User: The target is FlgC, a flagellar basal-body rod protein from Planctomycetota. Where does this 67-residue minibinder sit on it?

Target: MFRTIDIITSGLVSQRQRLNTIAENVANINTTRDAEGNTAPFQRRFVAFSAEKSDGKAAGVEYQVEKDTTSDPRRVYEPNHPDADGEGYVSYPNINLVTEFVNALEASRAYEANVVSFNTTQKIGDMALRILA

Starting binder: VNLYSARDLMLDLADEINEKSGPSFSPEQREFFYNMKEILEKHGDDGIDDLAEFLEDEERRERRRRR

Folding the sequences together gives this model.
């Protein structure tokens, strides 16, 4: 019972973090300046998952938010843009809306599945208490 | 535990995105975003499945246009 709830809860948290990361990516899809005001495109983030084990326990799912450094920015010729480089190009984040929302749908469905599992586990526990009591 | 459906989560996500980046979308980005949002809002219980189909179609269109 306790181990199952811990695993389900870690899944809920990690999928919620995935959704938060997606929201940040999409909100910044056209962001050409960093937080310090420097000309730099927003770097796409993603959640990396790993399974960690403690001695004698399932650890559930651990996650880290990482930056995608493998994709080049989208370069668009806009010479009048304040963030255009010396050649007249603006660098935009390499974020694809369709891909981000596919990932969001997957995370949302996974979250919902964990909610169903949580509710079922609670109902089974409640039924067991009534039978034993 | 706050218990949200997949539709609720996608609607919350869409609202957050609209608030933060709606003015900054290109016309093509805005069209995609509002089409997706319309499915979620107007298709009721079928919204998530209809959204999945919409996204599959959009992925197919992008593959056709990659050249």
């Amino acid at each position: 019972m306790f181990r199952t709830i811990d695993i389900i809860t870690s899944g809920l948290v990690s999928q919620r973090q995935r959704l938060n990361t997606i929201a940040e990516n999409v909100a910044n899809i056209n962001t050409t300046r960093d937080a310090e005001g420097n000309t730099a495109p927003f770097q796409r983030r993603f959640v990396a998952f790993s399974a960690e084990k403690s001695d004698g326990k399932a650890a559930g799912v651990e996650y880290q938010v990482e930056k995608d450094t493998t994709s080049d920015p989208r370069r668009v010729y806009e010479p009048n843009h304040p963030d255009a480089d010396g050649e007249g190009y603006v660098s935009y984040p390499n974020i694809n809306l369709v891909t981000e929302f596919v990932n969001a749908l997957e995370a949302s469905r996974a979250y919902e599945a964990n909610v169903v599992s949580f509710n079922t586990t609670q109902k089974i526990g409640d039924m067991a208490l009534r039978i034993l009591a | 535990v706050n218990l949200y459906s997949a539709r609720d989560l996608m609607l919350d996500l869409a609202d957050e995105i609209n608030e933060k980046s709606g003015p900054s979308f290109s016309p093509e980005q805005r069209e995609f975003f509002y089409n997706m949002k319309e499915i979620l809002e107007k298709h009721g219980d079928d919204g998530i499945d209809d959204l999945a189909e919409f996204l599959e179609d959009e992925e197919r269109r992008e593959r056709r246009r990659r050249r």

Expert: It covers a mostly helical surface spanning target residues L12 to N30 and N96 to N119, with hydrophobic side chains such as F101 and L105 beside polar S108, R109 and E112. All structures and binding effects here are computed, not measured.

User: I'll name binder residues as the ones mutated and target residues as their partners. How do S5D, M10T, F25M and L55M fare? Originally S5 grazes E112, M10 meets A104, L105 and S108, F25 covers V26 and I29, and L55 rests on F101, V102 and L105.

Expert: This candidate comes out far behind the start in the prediction. It has no reliable placement on the target, perhaps because three hydrophobic contacts change at once.

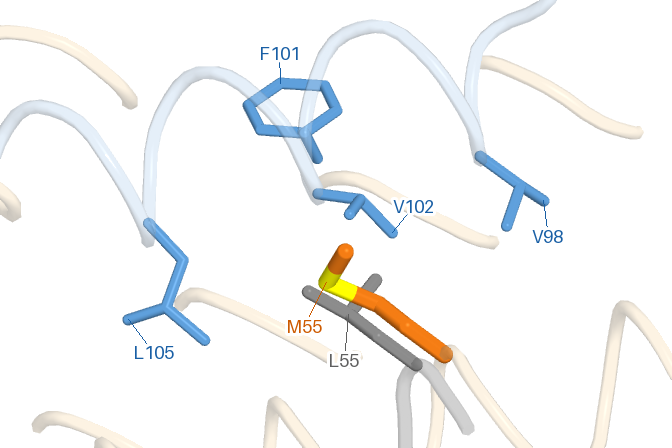
L55M laid onto the earlier pose, with the old side chain gray, the new one orange and target V98, F101, V102 and L105 blue. Throughout, dashed lines are the polar contacts of just the one model drawn; the discussion ignores those that don't recur across predictions.

User: What about A6L, E16P, F32L and E62F? A6 touches S108, R109 and E112, E16 meets A23, F32 covers L97, V98 and F101, and E62 hydrogen-bonds to N96.

Expert: The prediction puts it far behind the start, with no dependable arrangement. Proline may disrupt the binder's first helix, though its effect isn't isolated.

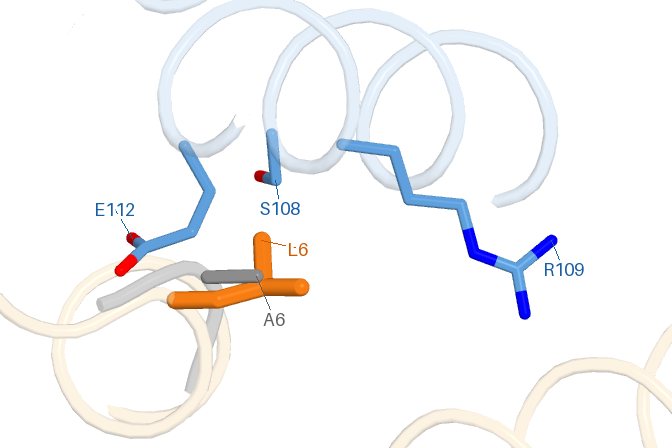
A6L beside target S108, R109 and E112.

User: And L3K, S5Q, L9A and I17V? L3 touches V115, S5 grazes E112, L9 sits among R16, L19, S108 and Y111, and I17 meets A23, V26 and F101.

Expert: It comes out far behind the start. Binder A9 only brushes target L19 and S108, while K3 trades packing for a backbone hydrogen bond to target E112. Shrinking the leucine at 9 probably leaves a gap.

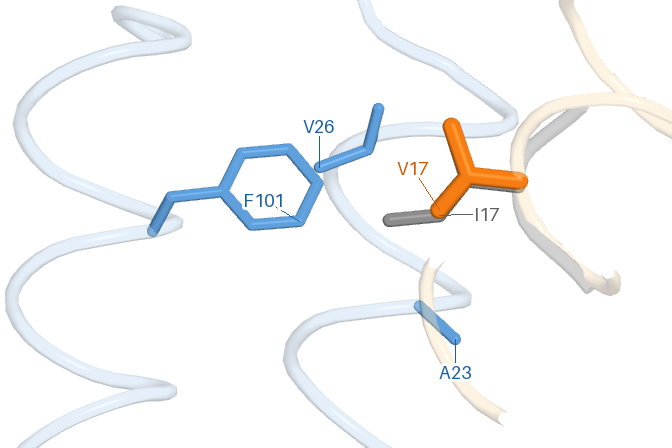
I17V beside target A23, V26 and F101.

User: How about S21K, F25Y, F32Y and E62A? S21 skims V26 and A27, F25 covers V26 and I29, F32 meets L97, V98 and F101, and E62 contacts N96 and V98.

Expert: This one falls behind the start in the prediction. Binder Y25 shifts from target V26 toward A27, Y32 loses target F101, and K21 and A62 make no lasting contact. The added hydroxyls may suit these nonpolar patches poorly.

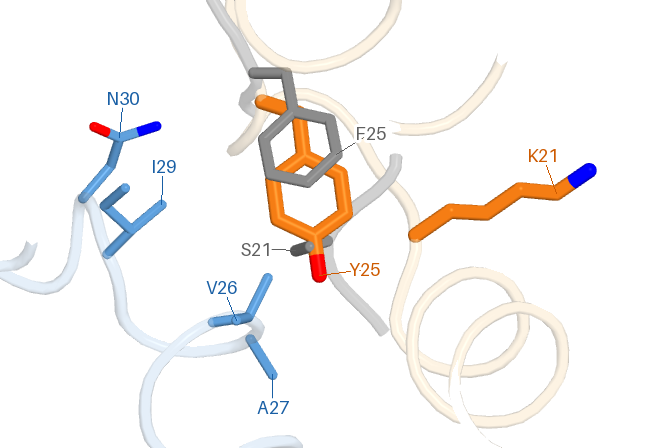
F25Y and S21K near target V26, A27, I29 and N30.

User: What happens with E16F, S21L, F25L and L55Y? E16 touches A23, S21 skims V26 and A27, F25 covers V26 and I29, and L55 meets F101, V102 and L105.

Expert: It lands far behind the start, without a trustworthy predicted complex. Tyrosine may be too bulky at binder position 55, but there are no contacts to confirm that.

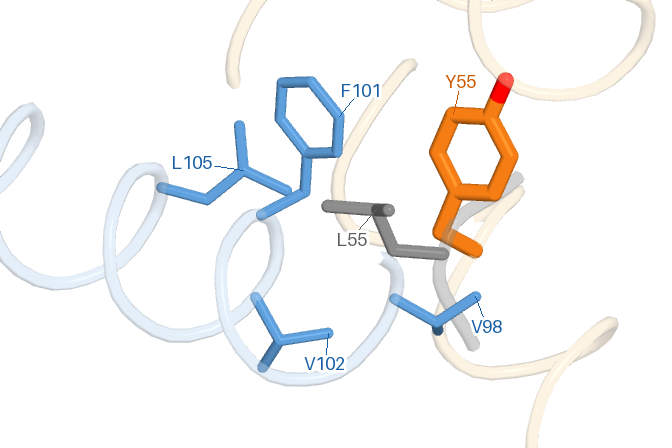
L55Y beside target V98, F101, V102 and L105.

User: And F25L and L55Y with L3V and S5A, where L3 touches V115 and S5 grazes E112?

Expert: Again the candidate comes out far behind the start, its placement uncertain. Suspicion falls on the two shared mutations, though neither is tested alone.

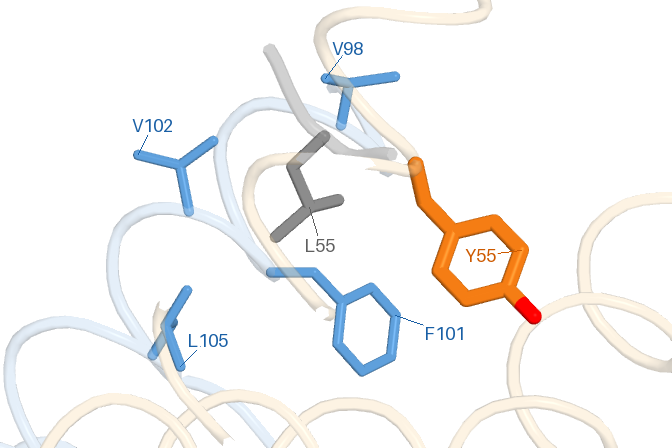
L55Y laid onto the earlier pose, near target V98, F101, V102 and L105.

User: What of A6D, M10R, Q29E and L55M? A6 lies against S108, R109 and E112, M10 and L55 both touch L105, and Q29 hydrogen-bonds to N30.

Expert: In the prediction it is far behind the start, with no settled pose. Plausibly, arginine puts charge on a hydrophobic patch and aspartate repels target E112.

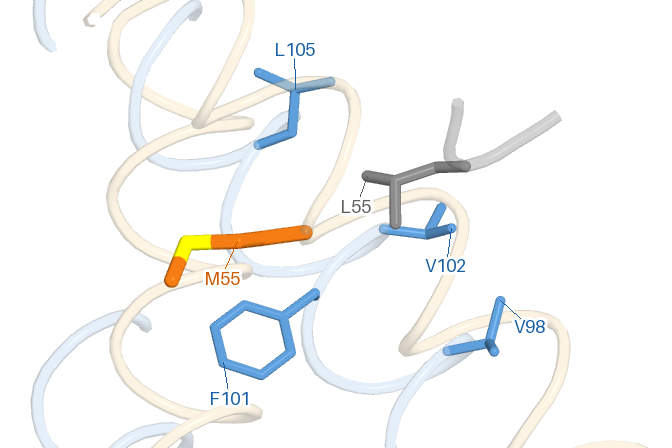
L55M superimposed on the earlier pose, with target V98, F101, V102 and L105.

User: How do I48V, D49S, E59A and E62S do? I48 touches L105, D49 forms a salt bridge with R109, E59 meets V98 and V102, and E62 contacts N96 and V98.

Expert: They come out about level, so the start remains the working design. All four smaller side chains only brush the target, suggesting that these third-helix contacts, including the salt bridge, add little to predicted binding.

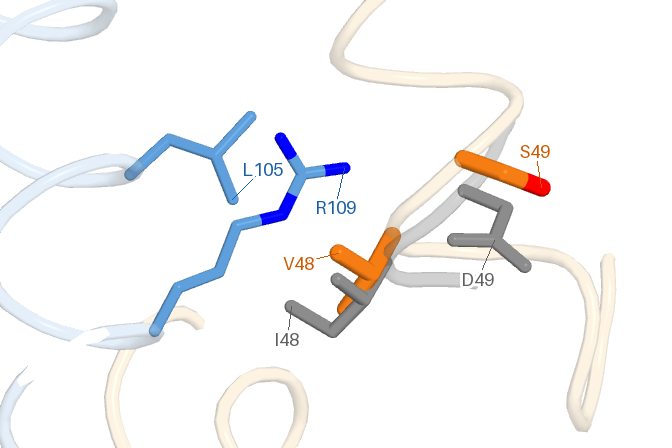
I48V and D49S beside target L105 and R109.

User: And A6Q, I17V, M36S and G47A? A6 touches S108, R109 and E112, I17 meets A23, V26 and F101, M36 rests on F101, and G47 has no stable partner.

Expert: The prediction is about level, and nothing is carried forward. Binder Q6 hydrogen-bonds to target S108, and binder L3 and Y4 gain packing on target F118 and Y111. Those gains may offset V17 leaving target F101 and the loss of the salt bridge.

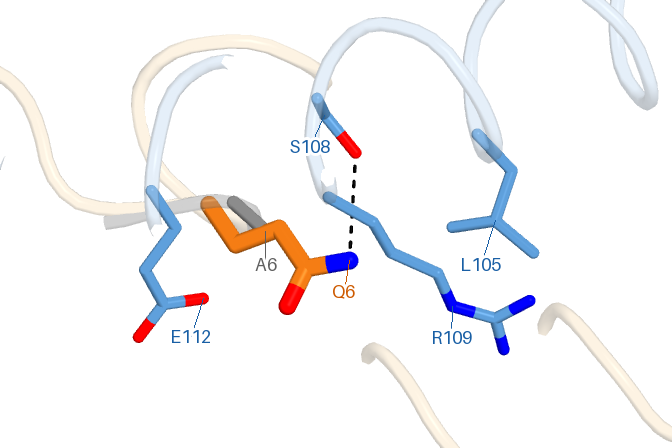
A6Q among target L105, S108, R109 and E112.

User: What about A6R, I17V, D50A and R67Q? A6 and I17 have those same partners, while D50 and R67 have no regular ones.

Expert: This candidate comes out ahead in the prediction and becomes the working design. Binder R6 hydrogen-bonds to target S108 and the L105 backbone while lying along R109 and E112. Binder Y4 gains packing and a backbone hydrogen bond with target Y111, and L3 reaches target F118, although D49 loses its salt bridge. Arginine's long reach and hydrogen-bond donors probably suit this polar patch, but the four mutations share the credit.

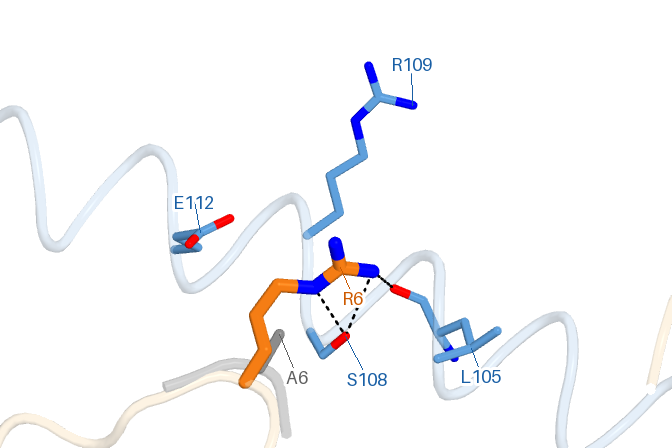
A6R among target L105, S108, R109 and E112.

User: From there, what do N2T, L3A, L13I and S24L do? N2 and S24 make backbone hydrogen bonds to Y111 and N30 respectively, L3 covers V115 and F118, and L13 meets I22, A23 and F101.

Expert: They put it far behind the working design. Binder T2 and A3 hardly reach the target, Y4 loses target Y111, and I13 leaves target F101, while L24 keeps the backbone bond. A loosened N-terminal loop may explain much of this.

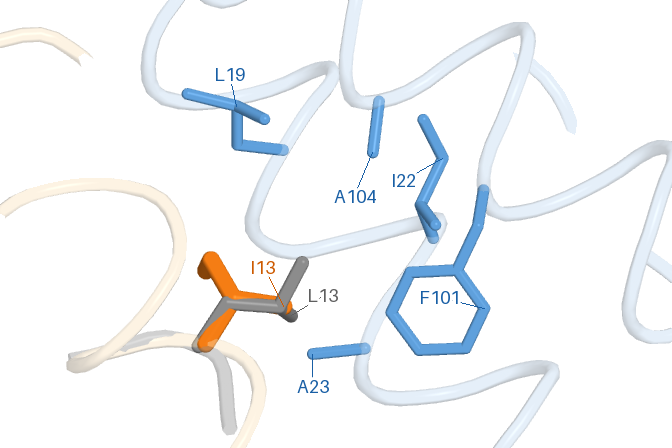
L13I amid target L19, I22, A23, F101 and A104.

User: And N2K, A14V, F33L and E59A? N2 has its backbone bond to Y111, A14 has no stable partner, F33 touches F101, and E59 touches V98.

Expert: The prediction places it ahead, so all four mutations join the working design. Binder V14 now reaches target F101, L33 stays against it, and K2 and A59 make only glancing contact. Extra hydrophobic packing around that ring may outweigh the lost peripheral contacts, though A14V is never tested alone.

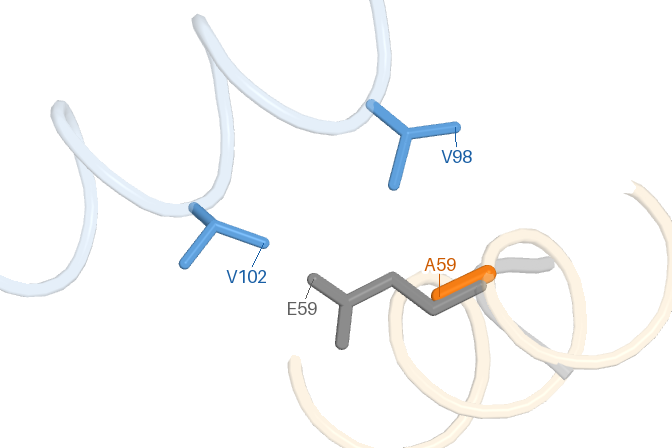
E59A beside target V98 and V102.

User: How about R6L, L9F, F32L and A59R? R6 bonds to L105 and S108, L9 sits among R16, L19, S108 and Y111, F32 covers L97, V98 and F101, and A59 grazes V98.

Expert: It comes out far behind the working design. Binder L6 cannot make arginine's hydrogen bonds, F9 keeps only target L19, and L32 loses target F101. Binder Y4 also leaves target Y111. Position 9 may need leucine's particular size, since smaller and larger replacements both lose contacts.

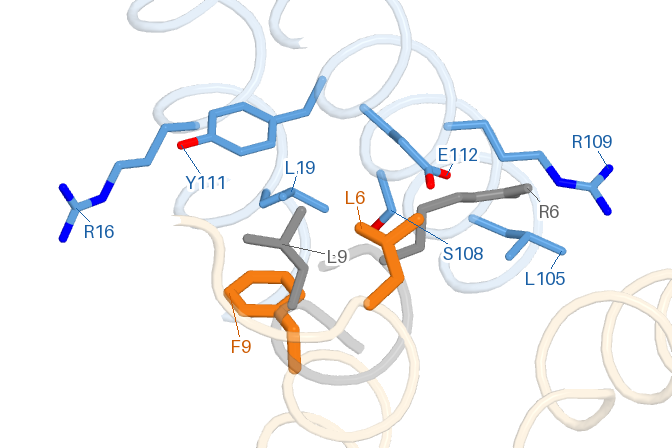
R6L and L9F with target R16, L19, S108, Y111 and E112.

User: What happens with L9K, V14S, E58Q and A59F? L9 occupies that same pocket, V14 touches F101, and E58 and A59 skim V98.

Expert: The candidate ends far behind in the prediction, with no reliable placement. Making binder positions 9 and 14 polar probably costs hydrophobic packing.

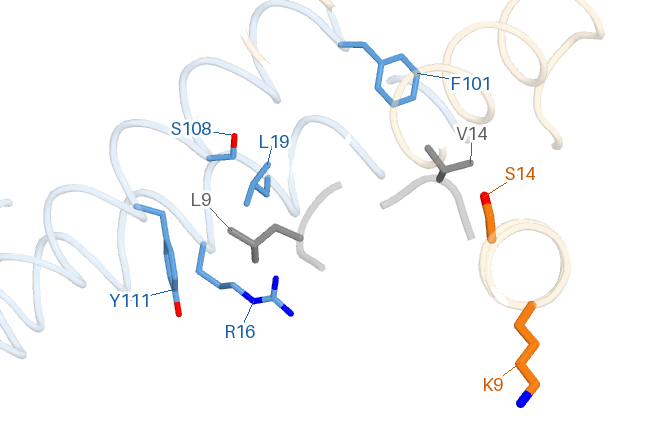
L9K and V14S laid onto the earlier pose, near target R16, L19, F101, S108 and Y111.

User: And M10R, S21T, S24T and R66K? M10 rests on A104 and L105, S21 hydrogen-bonds to the A27 backbone, S24 bonds to N30, and R66 grazes N96.

Expert: It falls far behind the working design, and its pose is uncertain. Both candidates carrying M10R behave this way, which fits a cost for burying charge without proving it.

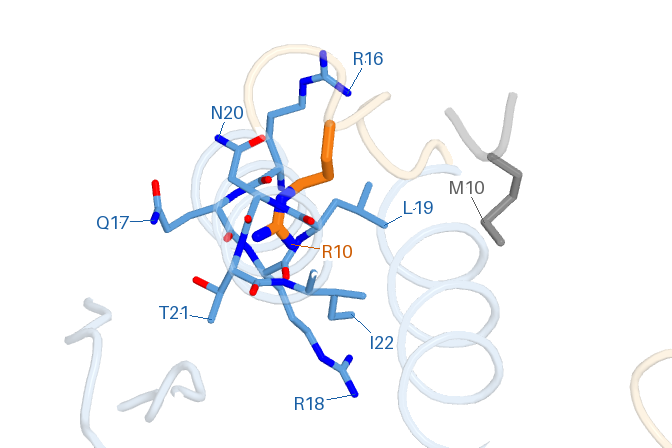
M10R laid onto the earlier pose, with target residues R16 through I22.

User: What of L3M, M10T, L13I and E62H? L3 covers V115 and F118, M10 meets A104 and L105, L13 touches A23 and F101, and E62 contacts N96 and V98.

Expert: It comes out behind in the prediction. Binder M3 loses target F118, T10 and H62 barely reach the surface, and I13 keeps its partners while adding target L19. Threonine is probably too short and polar to replace methionine.

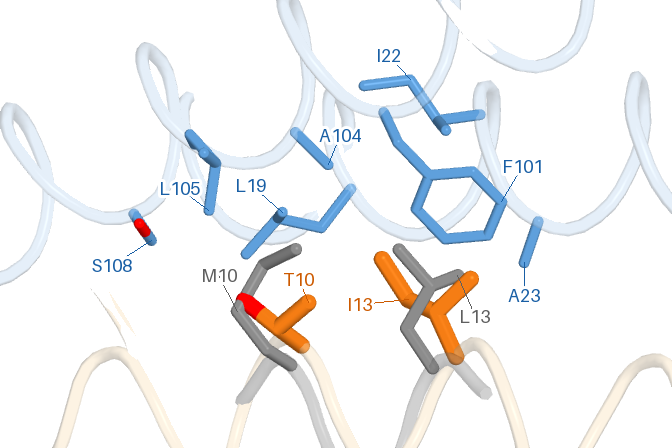
L13I and M10T near target L19, A23, F101, A104 and L105.

User: How do Y4D, R6K, E16Q and E62Q fare? Y4 lies against R16 and Y111, R6 bonds to L105 and S108, E16 skims A23, and E62 contacts N96 and V98.

Expert: The prediction has this candidate behind the working design. Binder D4 and K6 form salt bridges with target R16 and E112 respectively, and both glutamines keep the earlier contacts. The new charge pairs apparently don't repay the loss of tyrosine's packing and arginine's hydrogen bonds.

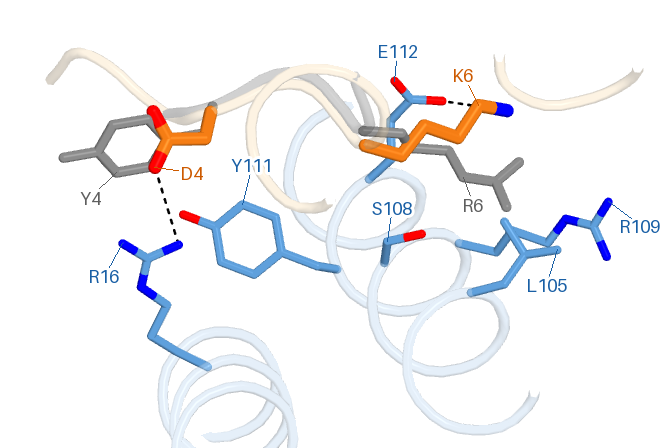
R6K and Y4D with target R16, L105, S108, Y111 and E112.

User: Which design is best overall?

Expert: The working design carrying N2K, A6R, A14V, I17V, F33L, D50A, E59A and R67Q. It comes out ahead of the start, with a confidently predicted interface.

Its sequence: VKLYSRRDLMLDLVDEVNEKSGPSFSPEQREFLYNMKEILEKHGDDGIDALAEFLEDEARRERRRRQ

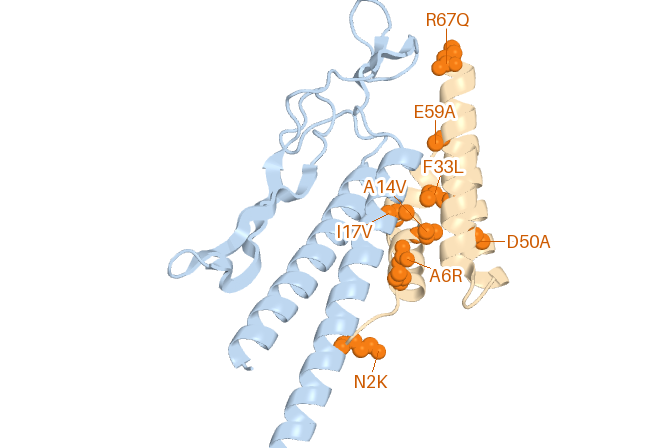
The whole complex, with the target pale blue, the binder pale orange and side chains that differ from the start as orange spheres.

User: So what does this target want from a binder?

Expert: The predictions favor a hydrophobic cluster around target F101 and L105, supplied by binder M10, L13, V14, F32, L33 and L55. They also favor leucine at binder position 9, phenylalanine at 25 against target V26 and I29, and a loop whose L3 and Y4 cover target V115, F118 and Y111. At binder position 6, they lean toward arginine, which hydrogen-bonds to target S108 and the L105 backbone. Binder positions 48, 49, 59 and 62 appear to tolerate smaller side chains.

They disfavor charge at binder positions 9 and 10, resizing L9, replacing F25, F32 or L55 with the residues tried, and trading packing for salt bridges. Because the mutations come in groups, each of these preferences is an inference.